The starting design was a 66-residue helical minibinder, modelled with its first two helices lying against the target, a cyanobacterial anti-sigma factor antagonist. All structures and outcomes described here were computed predictions, not laboratory measurements.

Target sequence: MDFKLRIRTAETPQGQKLAIVPLEGRFDAKAASEVRQLLQQVLDFGYHNLLIDMSAVTFMDSSGLGVLISALRKCRAAGGNLSLCCVPESVSLVLSLTSMEKVLTCFDDLETGIANFSTASSAR

Starting design: SGLSREELIERLIRIASRNPENAFAIAKIIVRMPGLSREEKLEYIERLGGHFPDQRRAILEYFESQ

Structure prediction before any mutation:
């Protein structure tokens, strides 16, 4: 997959850097290594606030979920956050069945995800 | 969500049944779900097999190996 060519940048409502990372196709064990490396590169570039655009994802399994949870933890350790937007029904069901909807914030669309993006420390 | 665990599993199976590759991904989700007894997991695995008839025996063998 060629995710790097589609990464967009924006700002959170507080003016912090935000990376918009579109994923597409099956987010399963075959894709997990590549996506993990991509998200690490985004973090290394200095983006600690990630909005994952799931609109083109067709399915996600536990391997894909593990990549997202690992990236969330890294974002929070750096004072940022990770959220999802445009989550398709199959992914939403996986999140619900694994109780990860309590951990991963999901927005209905990209614009709402940008406008309401919140860092882990923003409540202070 | 407001849906029961049974309703969520049934919807996931229906949405995913169009692609045979999803059978084992769903089986792994069921096996790893917190708060289910082994008997409850077997019931869901049998339902899954009904929607993926070509993989039914392999799904049951996978479950039994866990």
């Amino acid at each position: 997959m060629d995710f790097k060519l589609r990464i967009r940048t924006a700002e959170t409502p507080q003016g912090q850097k935000l990376a918009i990372v579109p994923l597409e196709g099956r987010f399963d064990a075959k894709a997990a290594s590549e996506v993990r490396q991509l998200l690490q590169q985004v973090l290394d570039f200095g983006y600690h606030n990630l909005l994952i655009d799931m609109s083109a994802v067709t399915f996600m399994d536990s391997s894909g979920l593990g990549v997202l949870i690992s990236a969330l933890r890294k974002c929070r350790a750096a004072g940022g956050n990770l959220s999802l937007c445009c989550v398709p029904e199959s992914v939403s069901l996986v999140l619900s069945l694994t109780s990860m909807e309590k951990v991963l914030t999901c927005f209905d669309d990209l614009e709402t995800g940008i406008a309401n993006f919140s860092t882990a420390s923003s409540a202070r | 969500s407001g849906l029961s665990r049974e309703e969520l599993i049934e919807r996931l199976i229906r949405i995913a049944s169009r692609n045979p590759e999803n059978a084992f991904a769903i089986a792994k989700i069921i096996v790893r779900m917190p708060g289910l007894s082994r008997e409850e997991k077997l019931e869901y695995i049998e339902r899954l097999g009904g929607h993926f008839p070509d993989q039914r025996r392999a799904i049951l063998e996978y479950f039994e190996s866990q």

On the binder's first helix, Leu8, Ile9 and Leu12 covered a hydrophobic patch formed by the target's Leu93, Val94 and Leu97. Binder Arg11 made a salt bridge with target Glu89, against which binder Ile15 also rested. On the second helix, Glu21 and Asn22 made polar contacts with target Arg26, Asn22 and Ala25 lay against target Phe59, Ile29 met target Val94, and Arg32 hydrogen-bonded to target Ser62. Met33, in the following loop, reached target Leu97.

The first mutant, I26F, was predicted to be deleterious. Ile26, on the binder's second helix, had only grazed target Phe59. A phenylalanine offers more surface for packing, but the mutant could not be placed on the target with confidence, so there were no reliable new contacts to explain the result.

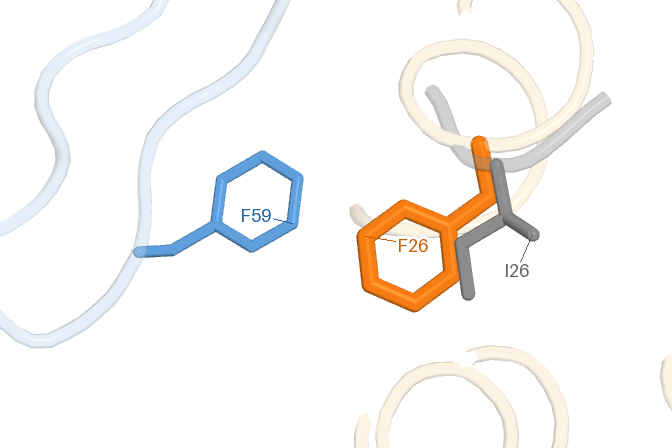
The I26F substitution beside target Phe59, with the old side chain in gray, the new one in orange and the target residue in blue. These views use one predicted model apiece and draw its polar contacts as dashes; the text goes by what most predictions agree on, which may be fewer bonds.

A25D, one position earlier, was computed to be unfavorable. It replaced a small nonpolar side chain resting on target Phe59 with a carboxylate, which is costly to shield from water. That cost may have mattered, but the binding arrangement was too uncertain to tell.

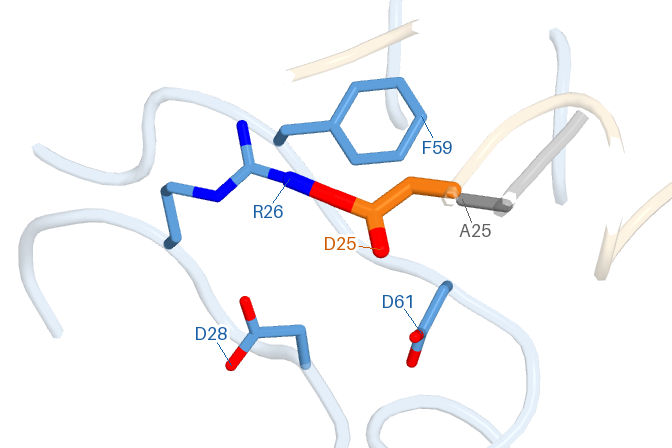
A25D among target Arg26, Asp28, Phe59 and Asp61.

With N22L, the modelled interface deteriorated. Binder Asn22 had hydrogen-bonded to target Arg26 while touching target Phe59, and a leucine side chain cannot make such a bond. Its loss was only a possible cause, since this mutant also lacked a dependable pose. The starting sequence remained the working design.

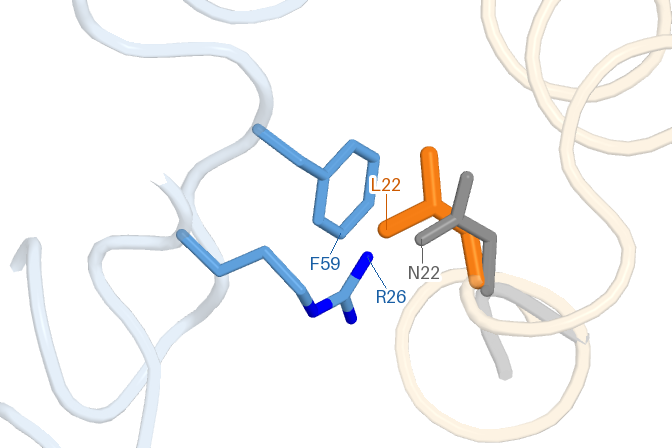
N22L, overlaid on the earlier design's pose, with target Arg26 and Phe59.

I15V, on the first helix, was expected to enhance affinity. Where isoleucine had contacted only target Glu89, valine met the target's Ser90 and Leu93 as well. That a smaller side chain reached more of the surface suggested that removing a methyl group let the helices settle closer together. This mutant became the working design.

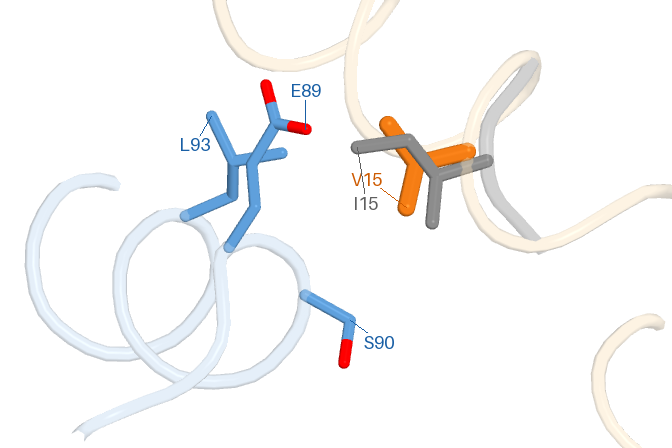
I15V against target Glu89, Ser90 and Leu93.

The next mutant combined L8K, R11K and G35A, and the predicted effect was positive. Binder Lys8 kept leucine's packing against target Ser96 and Leu97, reached target Leu93 and hydrogen-bonded to Ser96, illustrating how lysine offers both a nonpolar stem and a polar tip. Binder Lys11 preserved the salt bridge with target Glu89, while loop position 35 made no lasting contact before or after. Elsewhere, binder Glu21 gained a salt bridge with target Lys30 but approached the like charge of target Asp28. All three substitutions were kept, their separate contributions unknown.

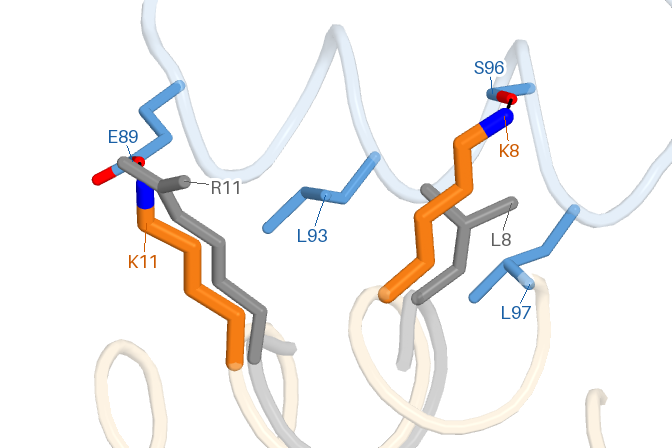
L8K and R11K alongside target Glu89, Leu93, Ser96 and Leu97.

G2M, A25D and I26F together were predicted to be beneficial. The binder shifted on the target, with its Asp25 forming a salt bridge to target Arg26 and its Phe26 fitting against target Phe59, Ser90 and Leu93. Binder Met2 touched target Ser99 and Lys102, where glycine had made no stable contact. Binder Lys8 left target Leu93 and Ser96 to hydrogen-bond with Ser99, and binder Lys11 gained hydrogen bonds to target Ser92 and Ser96.

A25D and I26F had each been unfavorable alone in the starting design, so their value apparently depended on context, whether each other, Met2 or the intervening substitutions. All three entered the working design.

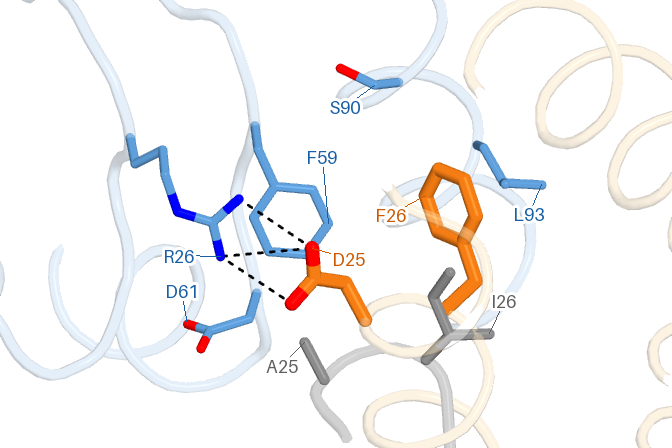
A25D and I26F with target Arg26, Phe59, Asp61, Ser90 and Leu93.

The modelled interface improved with I59F, which was carried forward. This position on the binder's fourth helix made no persistent contact with the target as either residue, so the contacts did not explain the gain. An effect on the binder's own fold was one possibility.

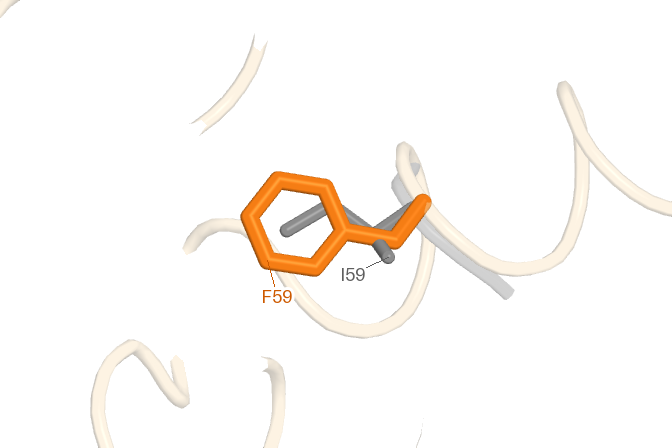
I59F in the binder, with no target residue near enough to be drawn.

F26W was expected to reduce affinity. Tryptophan retained the phenylalanine's contacts with target Phe59, Ser90 and Leu93 and added target Val94. On the first helix, however, binder Lys8 and Lys11 lost their respective hydrogen bonds to target Ser99 and Ser96, although binder Arg14 gained a salt bridge with target Glu89. The larger ring may have nudged that helix out of position, and phenylalanine was retained.

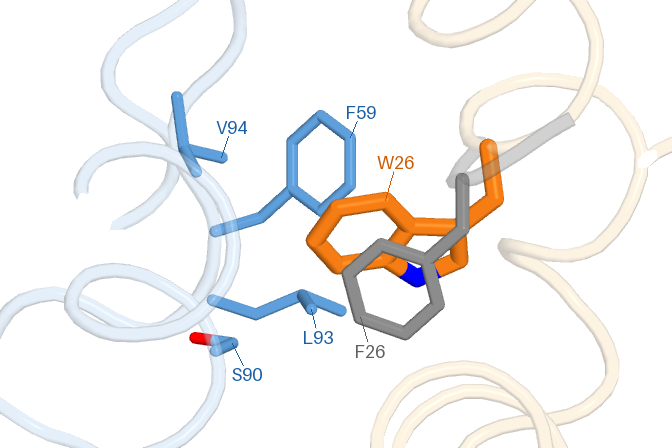
F26W next to target Phe59, Ser90, Leu93 and Val94.

A mutant carrying S1E, K11W and R18G was computed to be strongly unfavorable. Binder Trp11 lay along the target helix and hydrogen-bonded to its Glu89, but gave up lysine's bonds to target Ser92 and Ser96. Binder Gly18 lost arginine's salt bridge with Glu89, and the neighboring Asn19 lost its hydrogen bond to the same residue. Binder Glu1 forfeited only a faint contact with target Glu101. The lost polar contacts and glycine's poor helix propensity were plausible causes, though no single substitution could be blamed.

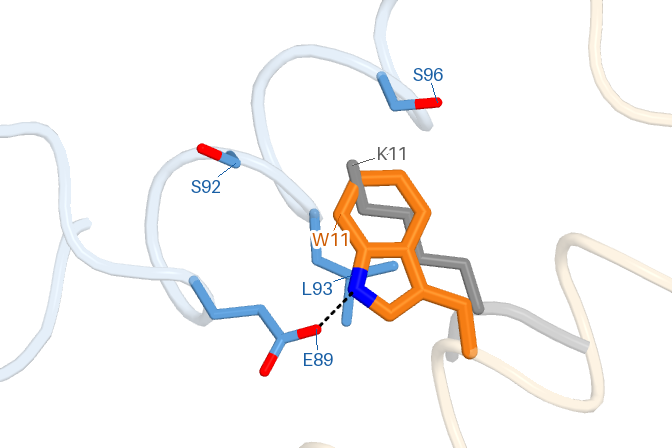
K11W with target Glu89, Ser92, Leu93 and Ser96.

For V15F, the predicted effect was negative. The ring added target Ser90 to valine's contacts with target Glu89 and Leu93, and binder Lys8 and Ile9 gained contacts farther along the target helix. Binder Lys11, however, lost its hydrogen bonds to target Ser92 and Ser96. Together with I15V, this suggested that a small side chain at position 15 allowed the first helix to seat better.

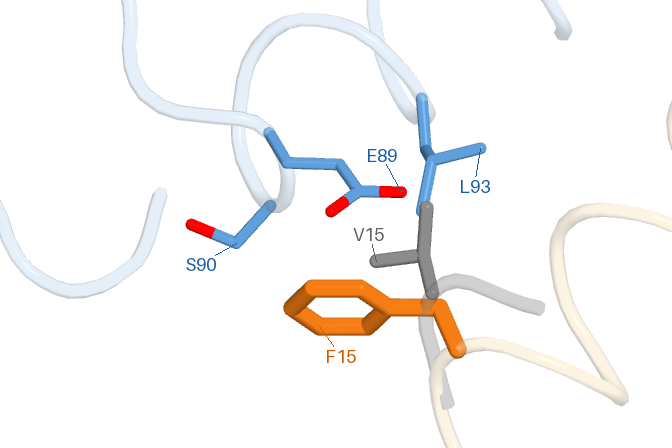
V15F facing target Glu89, Ser90 and Leu93.

With K8L, N22Y and M33D, the modelled interface deteriorated sharply. Binder Leu8 packed against target Ser96 and Leu97 without lysine's bond to target Ser99, and binder Tyr22 hydrogen-bonded to target Thr58. Binder Asp33 scarcely reached target Leu97, whereas methionine had covered both it and target Thr98. The serine hydrogen bonds of binder Lys11 disappeared again. A charge beside the hydrophobic patch may have been costly, but its effect could not be separated from the others.

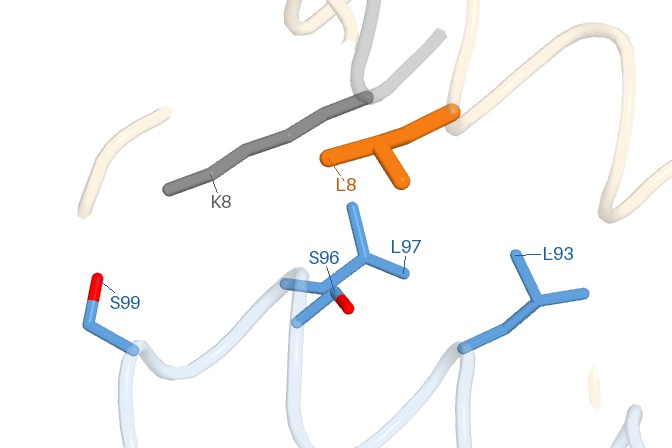
K8L near target Leu93, Ser96, Leu97 and Ser99.

R18M was predicted to be deleterious. Binder Arg18, on the first helix, had formed a salt bridge with target Glu89, while methionine found no lasting partner, and binder Asn19 also lost its bond to that glutamate. A new salt bridge from binder Arg14 to Glu89 apparently did not compensate. Since methionine suits a helix well, the missing charge was the likelier cause.

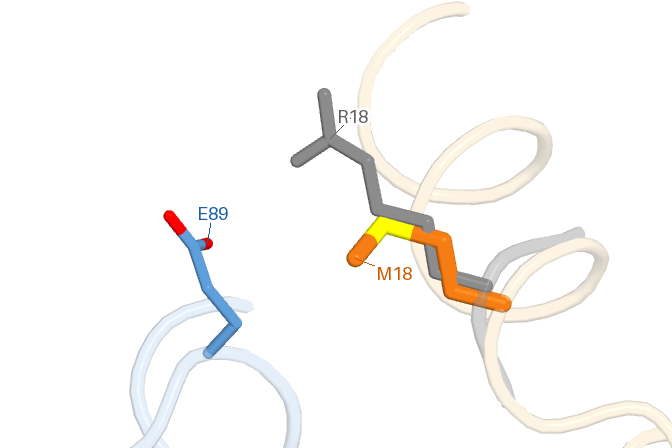
R18M and target Glu89.

N19Y, in the loop after the first helix, was predicted to be neutral. Asparagine's hydrogen bond to target Glu89 gave way to a glancing contact from tyrosine, suggesting that this bond alone contributed little. The working design stayed as it was.

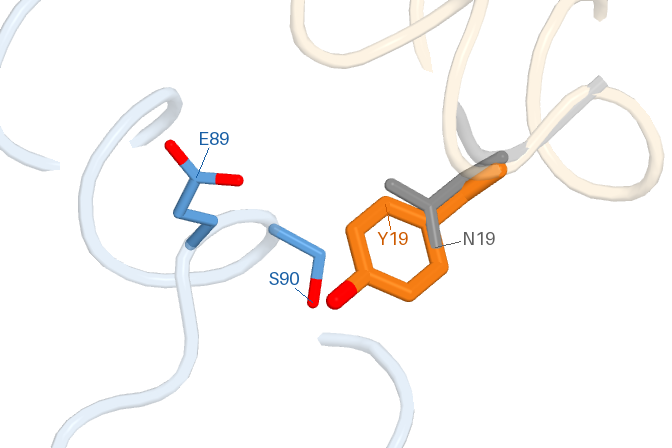
N19Y beside target Glu89 and Ser90.

At the same position, N19H was computed to be favorable. Histidine kept the hydrogen bond to target Glu89 and also packed against it. Its compact polar ring seemed to provide a combination that neither asparagine nor tyrosine had achieved, and His19 joined the working design.

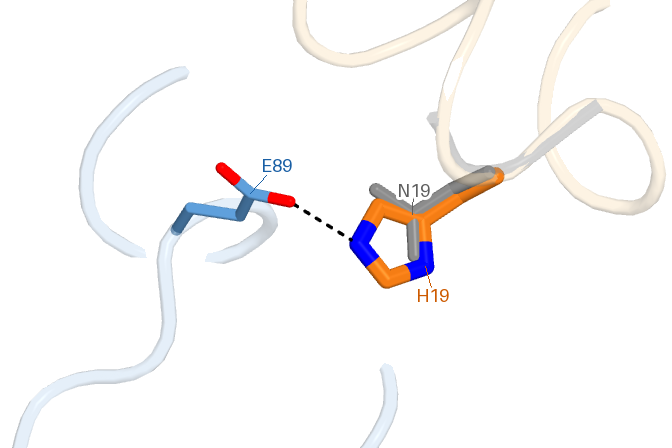
N19H beside target Glu89.

K11R, a return to the starting residue, was expected to reduce affinity. Arginine held the hydrogen bond to target Ser92 but not the one to target Ser96, and binder Lys8 lost its contacts with target Leu97 and Ser99. Position 11 had originally paired with target Glu89, and in the shifted pose lysine's smaller tip appeared to fit the two serines better.

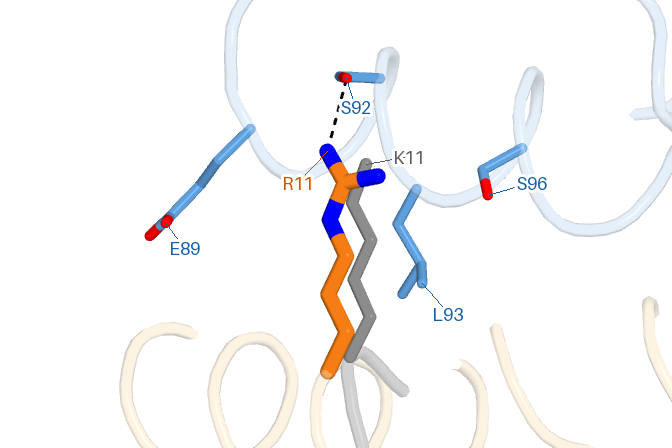
K11R among target Glu89, Ser92, Leu93 and Ser96.

Combining K11R, V15I and N22L had a strongly negative predicted effect. Binder Arg11 again missed target Ser96, while binder Ile15 and Leu22 kept the packing partners of the residues they replaced. Other losses were spread across the interface, as binder Lys8, Ile29 and Met33 parted from target Ser99, Asp61 and Thr98, respectively. Arginine at 11 and isoleucine at 15 had each been the poorer choice in single comparisons, so their combined bulk may have unsettled the first helix.

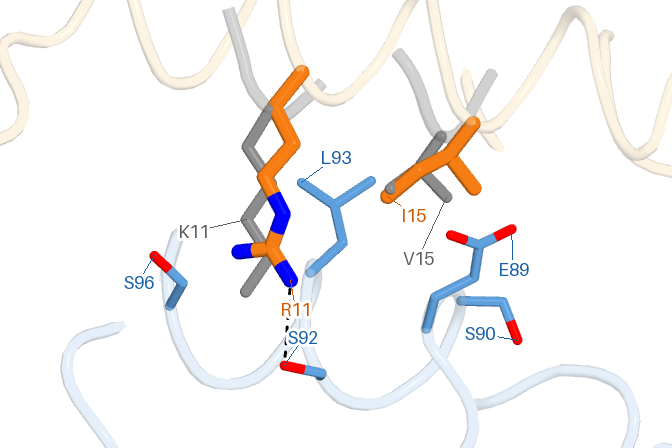
K11R and V15I with target Glu89, Ser90, Ser92, Leu93 and Ser96.

M2G left the modelled interface essentially as good as before. Binder Met2 by then only brushed target Glu101, and glycine made similarly marginal contact with target Glu101 and Lys102, while binder Asn22 slipped off target Phe59. Methionine stayed in the working design, though it appeared dispensable.

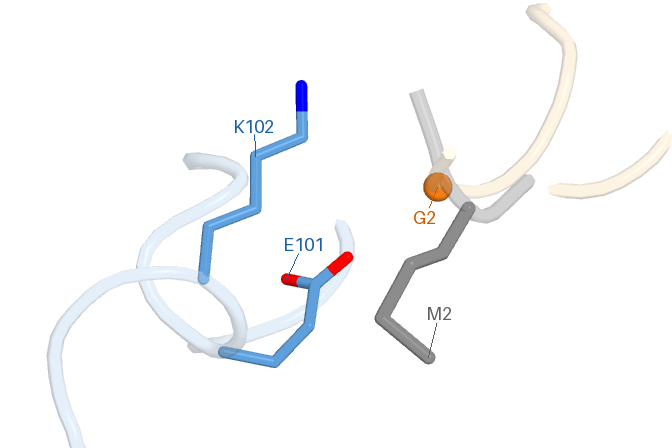
M2G near target Glu101 and Lys102.

The mutant with N22L, M33S and Y44L was expected to enhance affinity. Binder Leu22 lay on target Phe59 as asparagine had, and binder Ser33 exchanged methionine's packing for a hydrogen bond to the backbone of target Leu97. Position 44, on the third helix, only skimmed Leu97 as either residue. Binder Ile29 and Ile30 gained packing on the hydrophobic patch, while binder Lys8 let go of target Leu97 and Ser99. The smaller residue at 33 may have let the second helix draw closer, though no mutant isolated it. All three were kept, including N22L, which had been unfavorable in the starting design.

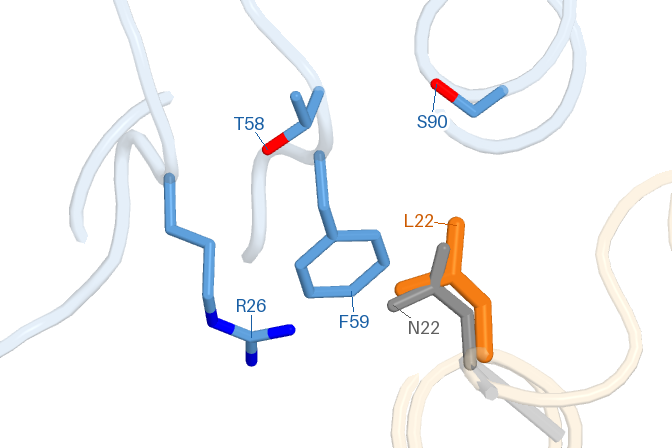
N22L with target Arg26, Thr58, Phe59 and Ser90.

That mutant was the best design overall, computed to be far more favorable than the start, with a confidently predicted interface. It carried G2M, L8K, R11K, I15V, N19H, N22L, A25D, I26F, M33S, G35A, Y44L and I59F.

Final design: SMLSREEKIEKLIRVASRHPELAFDFAKIIVRSPALSREEKLELIERLGGHFPDQRRAFLEYFESQ

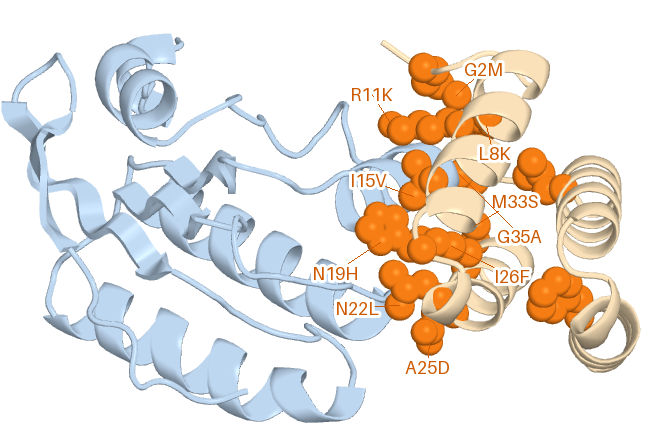
The final complex, with the target in pale blue, the binder in pale orange and the side chains that differ from the start as orange spheres.

Taken together, the predictions favored a binder that covered the target's Phe59, Leu93, Val94 and Leu97 with nonpolar side chains of suitable size: Leu12 and a small Val15 on the first helix, and Leu22, Phe26, Ile29 and Ile30 on the second. Around that core they favored matched polar partners, namely binder Lys11 for target Ser92 and Ser96, binder Arg18 and His19 for target Glu89, binder Asp25 for target Arg26, and binder Ser33 for the backbone of target Leu97. Single substitutions supported the choices at binder positions 11, 15, 18, 19 and 26, whereas those at 22, 25 and 33 were favorable only as parts of combinations.

The predictions argued against extra bulk at binder positions 11 and 15, tryptophan at 26, loss of the positive charge at 18 and, less certainly, an acid at 33. Added local packing was a poor guide when it came with the loss of binder Lys11's hydrogen bond to target Ser96, and substitutions disfavored alone could still belong in a better modelled interface once their neighbors had changed.